Tuning a minibinder against an FeS cluster biogenesis protein

The target is an FeS cluster biogenesis domain-containing protein from Paenibacillus: MRIEVRDAAERAIINRLGGSGFTLKLVYDSEGCGCAVSGVPQIWVIDPIEPSADNPAAALSPVLILYEKRQEVFFEEQMRLDYDTEKKAFQLKSDQQIYNAGITLLDKRSAAGERR

The starting design is a helical minibinder of 94 residues: SAEYLELFRNRIKQIIANYLLQGGDEEKMRNQARRAIRVMFSHGLLLSPEQLRGIMERARRDLEGLSEAVMRAYEVAKRIFMEVLAEELREALQ

In silico complex, binder last:
């Protein structure tokens, strides 16, 4: 599974988070939704962590994006992360589908003094 | 595991919803179904036709009562997923 990070998304990530001190994680969250139909994918900002068998990398460059191996069935082999400058929101999509067009980064880092 | 089957059922429902949003594009649905089935196989979950029918029936119950358009899209999805499973099983067992 691979995510291409488009230039606008890279710039938006750097503008919000800087160039280091984070790892991104693609998460399909069905537990907090309460929906009978389906959950939606989100992107978490977490403390830096290396890829592993249970949390492999979907992107290594320009930023590290991890995903949970057990959630692979929800996604596609090739996806793109873009950014809509008018809506100030990230977009995860493929040639087949728009997964979420209104993604805001959810900062889950444990560092003292959380940044916005 | 049961969690993988739940994620697969949720993916089926999302594929049905995307079919409606995309104006009834069966080719995109078929591509998405093929990918989802191949992922299940890669995790060691070689679904039988009977198992897929059970998963599809559970998805139908989750969608019941939403609209006639959703239920028509479900019937298209059931046909496509069953066809794709047959194709993928044939390839996996050759």
């Amino acid at each position: 599974m691979r995510i291409e990070v488009r230039d606008a998304a890279e710039r938006a990530i750097i503008n919000r988070l800087g160039g280091s001190g984070f790892t991104l994680k693609l998460v399909y969250d069905s537990e907090g939704c309460g929906c009978a139909v389906s959950g939606v994918p989100q992107i978490w900002v977490i403390d830096p962590i290396e890829p592993s068998a249970d949390n492999p990398a979907a992107a290594l460059s320009p930023v590290l994006i991890l995903y949970e191996k057990r959630q692979e069935v929800f996604f596609e082999e090739q996806m793109r992360l873009d950014y809509d400058t008018e809506k100030k929101a990230f977009q995860l999509k493929s040639d087949q589908q728009i997964y979420n067009a209104g993604i805001t980064l959810l900062d889950k880092r444990s560092a003292a003094g959380e940044r916005r | 595991s049961a969690e993988y089957l739940e994620l697969f059922r949720n993916r089926i429902k999302q594929i049905i919803a995307n079919y409606l949003l995309q104006g009834g594009d069966e080719e995109k649905m078929r591509n998405q179904a093929r990918r989802a089935i191949r992922v299940m196989f890669s995790h060691g979950l070689l679904l039988s036709p009977e198992q897929l029918r059970g998963i599809m029936e559970r998805a139908r119950r989750d969608l019941e009562g939403l609209s006639e358009a959703v239920m028509r899209a479900y019937e298209v999805a059931k046909r496509i997923f069953m066809e794709v499973l047959a194709e993928e099983l044939r390839e996996a067992l050759q």

The binder's first two helices face a short target helix around R70, V73 and F74, the acidic E76 and E77 just beyond it, and a loop running from Q96 to Y99. Every structure and every change in binding here is a prediction, with no measurement behind it. Each design makes substitutions in the best binder so far, called the parent, and is compared with it.

What happens with E3S, A36R and D62P? The binder's E3 forms a salt bridge with target R70, while its A36 and D62 only graze the target's V73 and A36, respectively. The modelled interaction gets much weaker, and no reliable pose emerges. Losing a charge pair, crowding the interface with arginine and putting proline in a helix are all plausible causes.

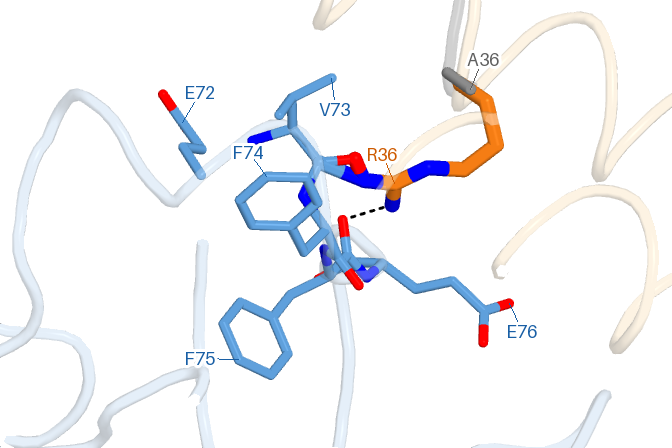
A36R beside target residues E72 to E76, with the old side chain in gray, the new one in orange and the target in blue. Dashes in these pictures mark polar contacts in a single prediction; the description keeps to bonds found in a majority of the models.

How do R11K and N31Y fare? The binder's R11 forms a salt bridge with target E76, lies against F74 and Y99, and hydrogen-bonds to Q97, Y99 and the F74 backbone. Its N31 brushes target Q96. The modelled interaction weakens. Y31 rests on target Q96, and K11 holds the target's V73 and F74 but loses E76, Q97 and Y99. Lysine keeps the charge, yet probably cannot bridge partners as arginine's broad guanidinium group does.

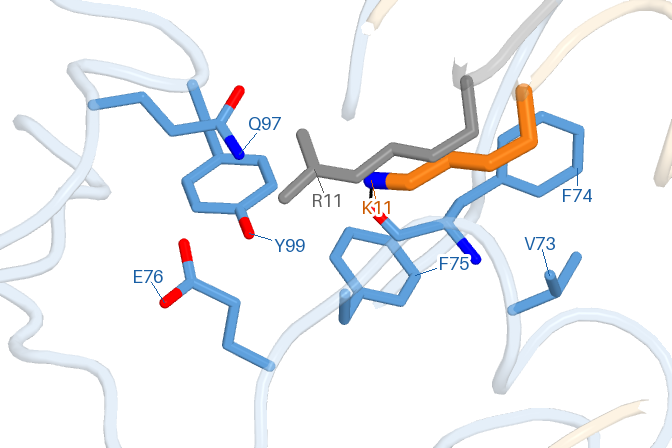
R11K among target residues V73 to E76, Q97 and Y99.

What about R11L, R35F and H43Y? Besides R11, this replaces the binder's R35, which pairs with target E77, and H43, which touches target K69 and hydrogen-bonds to E72. The modelled interaction is far weaker, with no trustworthy pose. Removing both arginines likely leaves the target's acidic patch without polar partners.

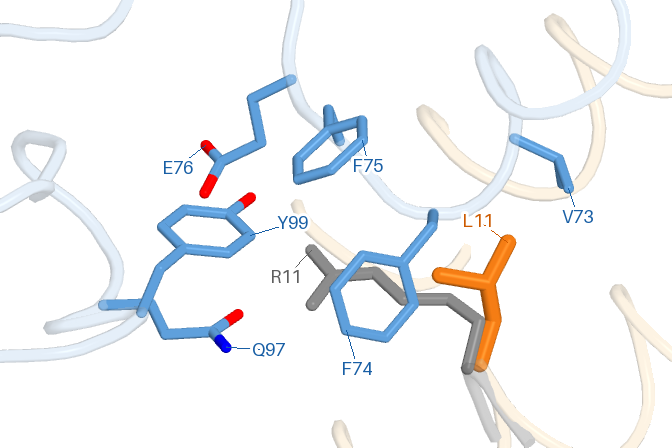
R11L laid onto the parent's pose, near target F74, E76, Q97 and Y99.

What do N10Q, N18T and L21E do? The binder's N10 hydrogen-bonds to target Y28, its N18 touches target Q97 and bonds to the Q96 backbone, and its L21 has no lasting contact. The modelled interaction gets much stronger, and this becomes the parent. Q10 now lies against target Y28 as well as bonding to it, T18 stays on target Q97, and E21 makes no steady contact. The binder's unchanged Q22 also gains a hold on target I98 and its backbone. Helix 1 may be better seated, though no single substitution can take the credit.

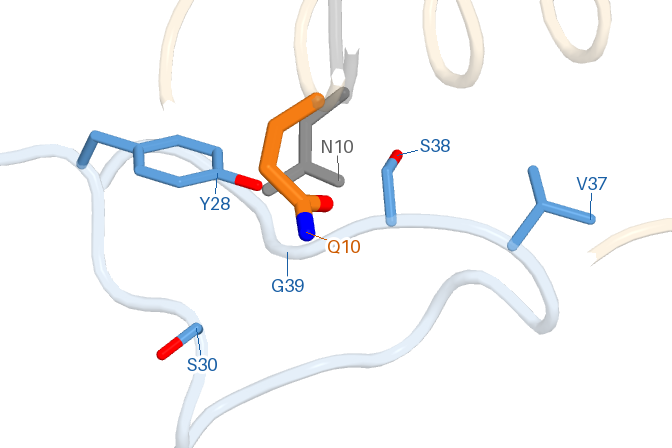
N10Q near target Y28, S30 and V37 to G39.

Where do A17V, Q22K and M40Q lead? The binder's A17 sits against target V37, its Q22 against I98 and its M40 against V73. Here the modelled interaction gets weaker. V17 and K22 make no steady contact, and Q40 only skims target V73. The likely cost is lost packing, together with the hydrogen bond to the target's I98 backbone.

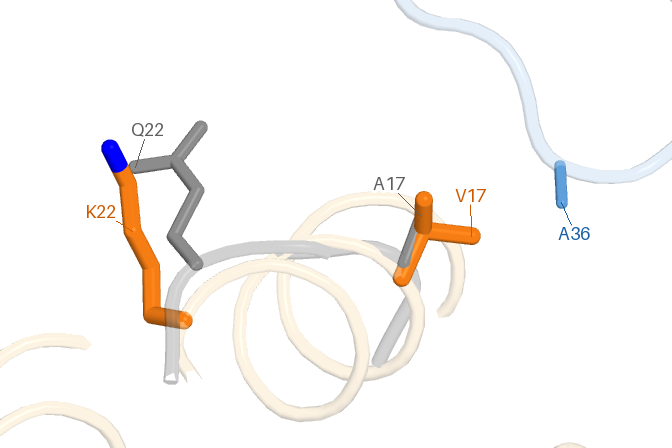
A17V and Q22K near target A36, with the parent laid onto the new pose.

What comes of Q10E, T18N and H43N? In the parent, Q10 engages target Y28, T18 touches target Q97 and H43 touches target K69. The modelled interaction weakens sharply. E10 moves to target F74, N43 loses contact, and N18 regains its bond to the target's Q96 backbone, while the binder's Q22 lets go of target I98. That last contact has so far appeared only alongside T18, hinting that threonine helps position the neighboring loop.

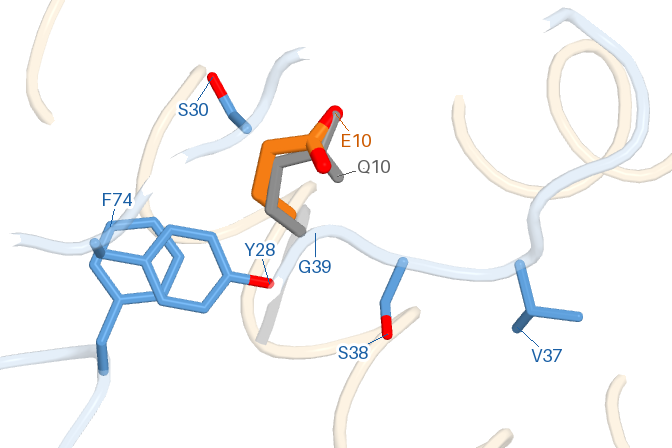
Q10E with target Y28, S30, V37 to G39 and F74.

Do L66R and A86P make a difference? The binder's L66, in a loop, grazes target V37, and A86 in helix 4 has no steady contact. The modelled interaction stays about the same, so the parent is kept. R66 hydrogen-bonds to the backbone of target C35 and A36, but the binder's Q32 loses target Q96 and Q97. Gains and losses may simply cancel.

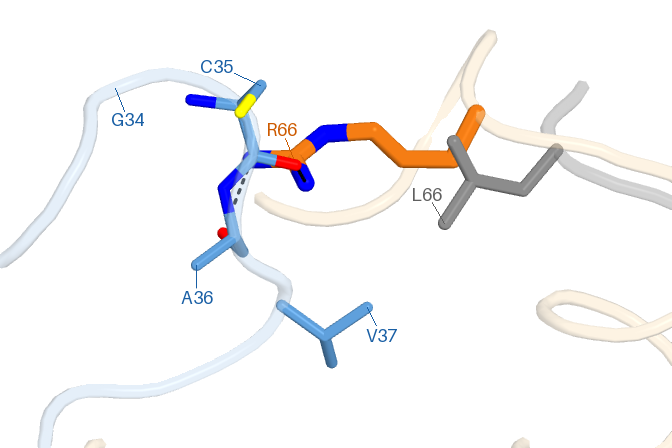
L66R beside target residues G34 to V37.

How does the binder respond to Q22N, E27R and L85N? Of the old residues, only Q22 has a steady partner, target I98. The modelled interaction becomes much weaker, and none of the new residues holds onto the target. Asparagine may be too short to reach target I98, and replacing the binder's L85 with a polar residue could also loosen its fold.

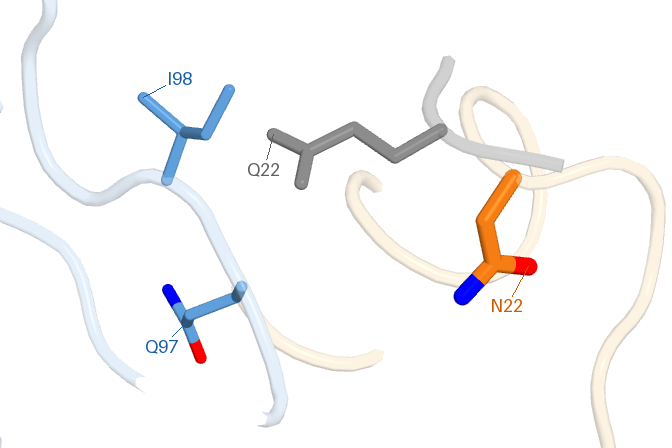
Q22N next to target Q97 and I98.

What follows from E3Q, R35L and L66S? The binder's E3 pairs with target R70, and its L66 brushes target V37. Its R35 now forms salt bridges with target E72 and E77 and bonds to the F75 backbone. The modelled interaction gets far weaker, leaving no dependable pose. Neither glutamine nor leucine can form a salt bridge, which may explain the loss.

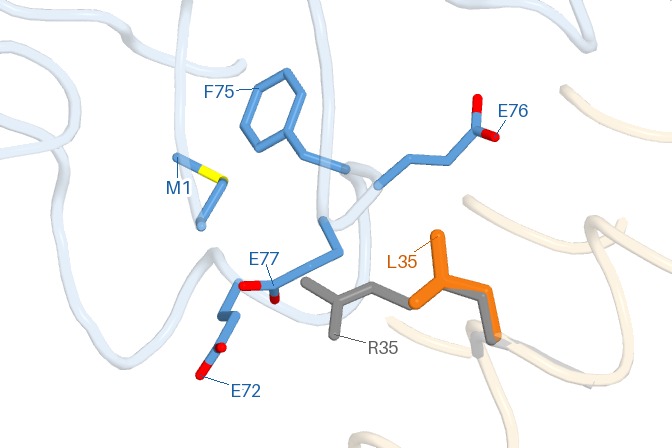
R35L laid onto the parent's pose, with target M1, E72 and F75 to E77.

What is the effect of Q32N and A59V? The binder's Q32 lies against target Q96 and hydrogen-bonds to Q97, while its A59 has no regular partner. The modelled interaction is weaker. N32 keeps the same contacts and V59 adds none, so the contacts offer little explanation. Both new residues are less suited to a helix, which might matter.

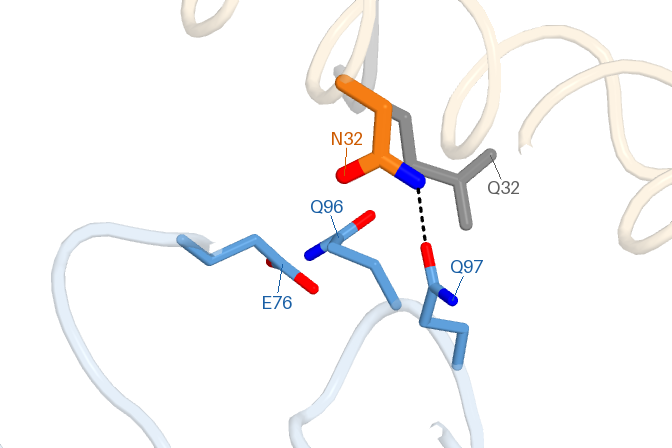
Q32N with target E76, Q96 and Q97.

And R35Y with L66R? The binder's R35 sits among the target's E72, F75, E76 and E77, and its L66 lightly touches target V37. The modelled interaction gets stronger, giving a new parent. Y35 hydrogen-bonds to target E72 and lies against E72, F75, E76 and E77, while R66 has no steady contact. The ring and hydroxyl seem to make up for the lost charge. Tyrosine is the likelier contributor, since the earlier design with L66R made no difference, although that one also carried A86P.

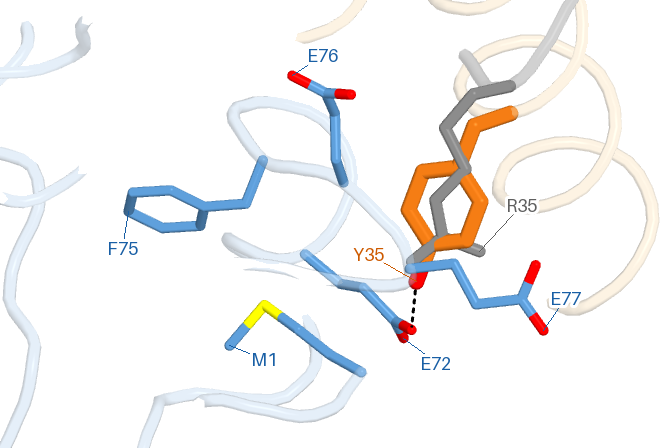
R35Y with target M1, E72 and F75 to E77.

How do R11H and N31M play out? The binder's R11 now hydrogen-bonds to target Q97, Y99 and the backbone of V73 and F75, and its N31 bonds to target Q96. The modelled interaction weakens greatly, and no convincing pose is found. Histidine probably lacks the reach to span arginine's partners, and methionine cannot replace the amide's hydrogen bond.

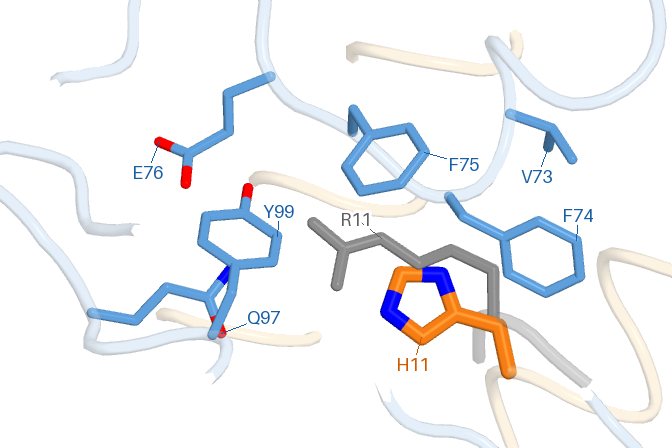
R11H among target V73 to E76, Q97 and Y99.

What changes with K13H, A17L and N31D? The binder's K13 and A17 have no steady contacts in this parent, whereas its N31 bonds to target Q96. The result is a weaker modelled interaction. H13 picks up target V37 and L17 finds no partner, while D31 barely reaches target Q96. Aspartate cannot donate a hydrogen bond as asparagine does, a possible reason for the decline.

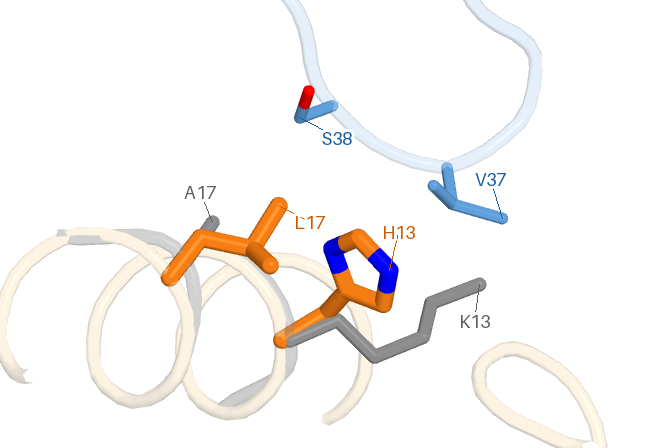
K13H and A17L near target V37 and S38.

What do we get from K13R, Q14H and M40E? The binder's K13 has no steady partner, its Q14 skims target Y28, F74 and Q97, and its M40 skims target V73. The modelled interaction is much weaker, with no credible pose. Such light contacts hardly explain it, though histidine may fit poorly at the binder's position 14, and glutamate is an awkward neighbor for the target's nonpolar V73.

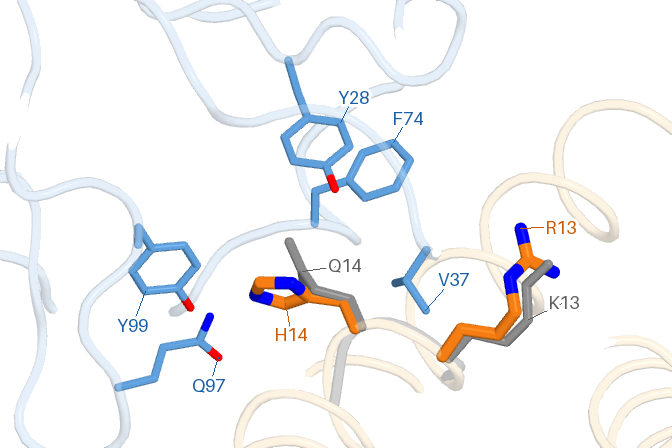
Q14H and K13R laid onto the parent's pose, with target Y28, V37, F74, Q97 and Y99.

Where do Q10V, Q22R and Y35I leave things? The binder's Q10 now rests on target F74, its Q22 on target Q97 and I98, and its Y35 on target E72 and F75 to E77. The modelled interaction gets far weaker, and the pose is uncertain. Isoleucine has neither tyrosine's flat ring nor its hydroxyl, though any of the substitutions could be responsible.

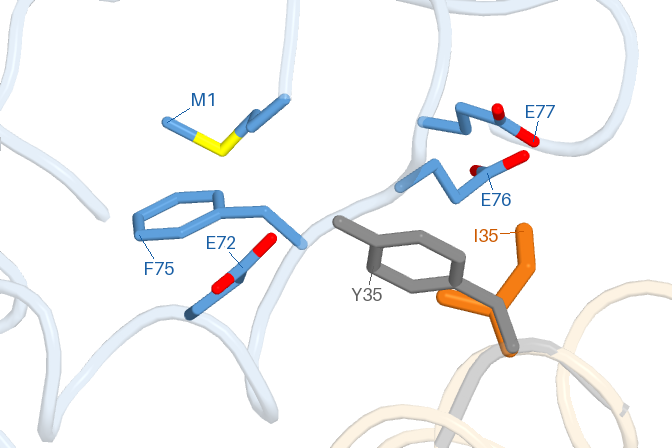
Y35I laid onto the parent's pose, with target M1, E72 and F75 to E77.

What happens with Y4N and Y35H? The binder's Y4 lies against target R70, and its Y35 bonds to target E72. The modelled interaction weakens. N4 has no steady contact, while H35 keeps target E76 and E77 and bonds to the F75 backbone but misses E72. Both smaller side chains appear to cover less of the target.

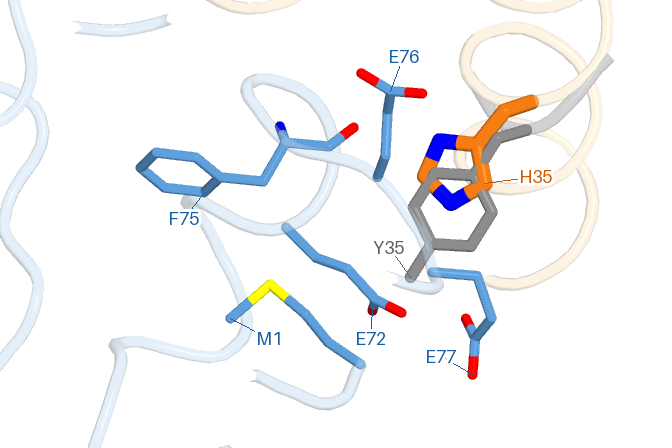
Y35H with target M1, E72 and F75 to E77.

The best design overall carries N10Q, N18T, L21E, R35Y and L66R. Its modelled interaction is much stronger than the starting design's, and its interface is predicted with confidence.

Its sequence is: SAEYLELFRQRIKQIIATYLEQGGDEEKMRNQARYAIRVMFSHGLLLSPEQLRGIMERARRDLEGRSEAVMRAYEVAKRIFMEVLAEELREALQ

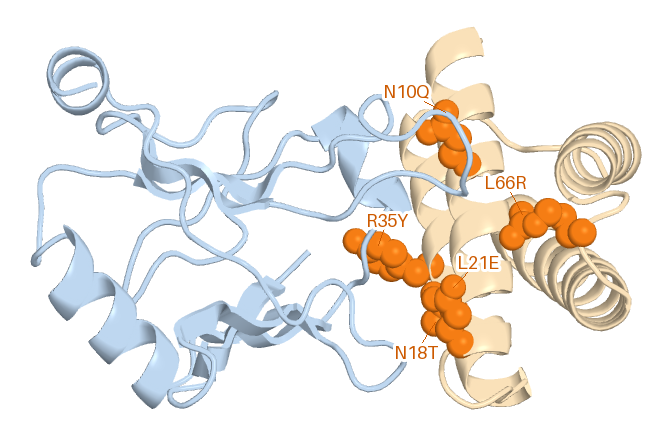
The final complex, with the target in pale blue, the binder in pale orange and the substituted side chains as orange spheres.

So what does this target want? The predictions favor arginine at binder position 11, long enough to link the target's V73 to F75 backbone with Q97 and Y99. At binder position 35 they favor a large side chain that can hydrogen-bond to target E72 and lie along E76 and E77, with tyrosine in the best design and arginine workable.

Along the target's Q96 to I98 loop, the predictions favor neutral polar binder residues: T18, Q22, N31 and Q32. The binder's Q10 covers target F74, its V39 and H43 rest on the target's short helix, and its acidic E3 and aromatic Y4 meet target R70.

The predictions argue against replacing the binder's R11 or Q22, removing the charge at its position 3, putting purely nonpolar residues at 35, or making 40 polar. Because every design combines substitutions, these preferences are inferences, firmest where different replacements point the same way.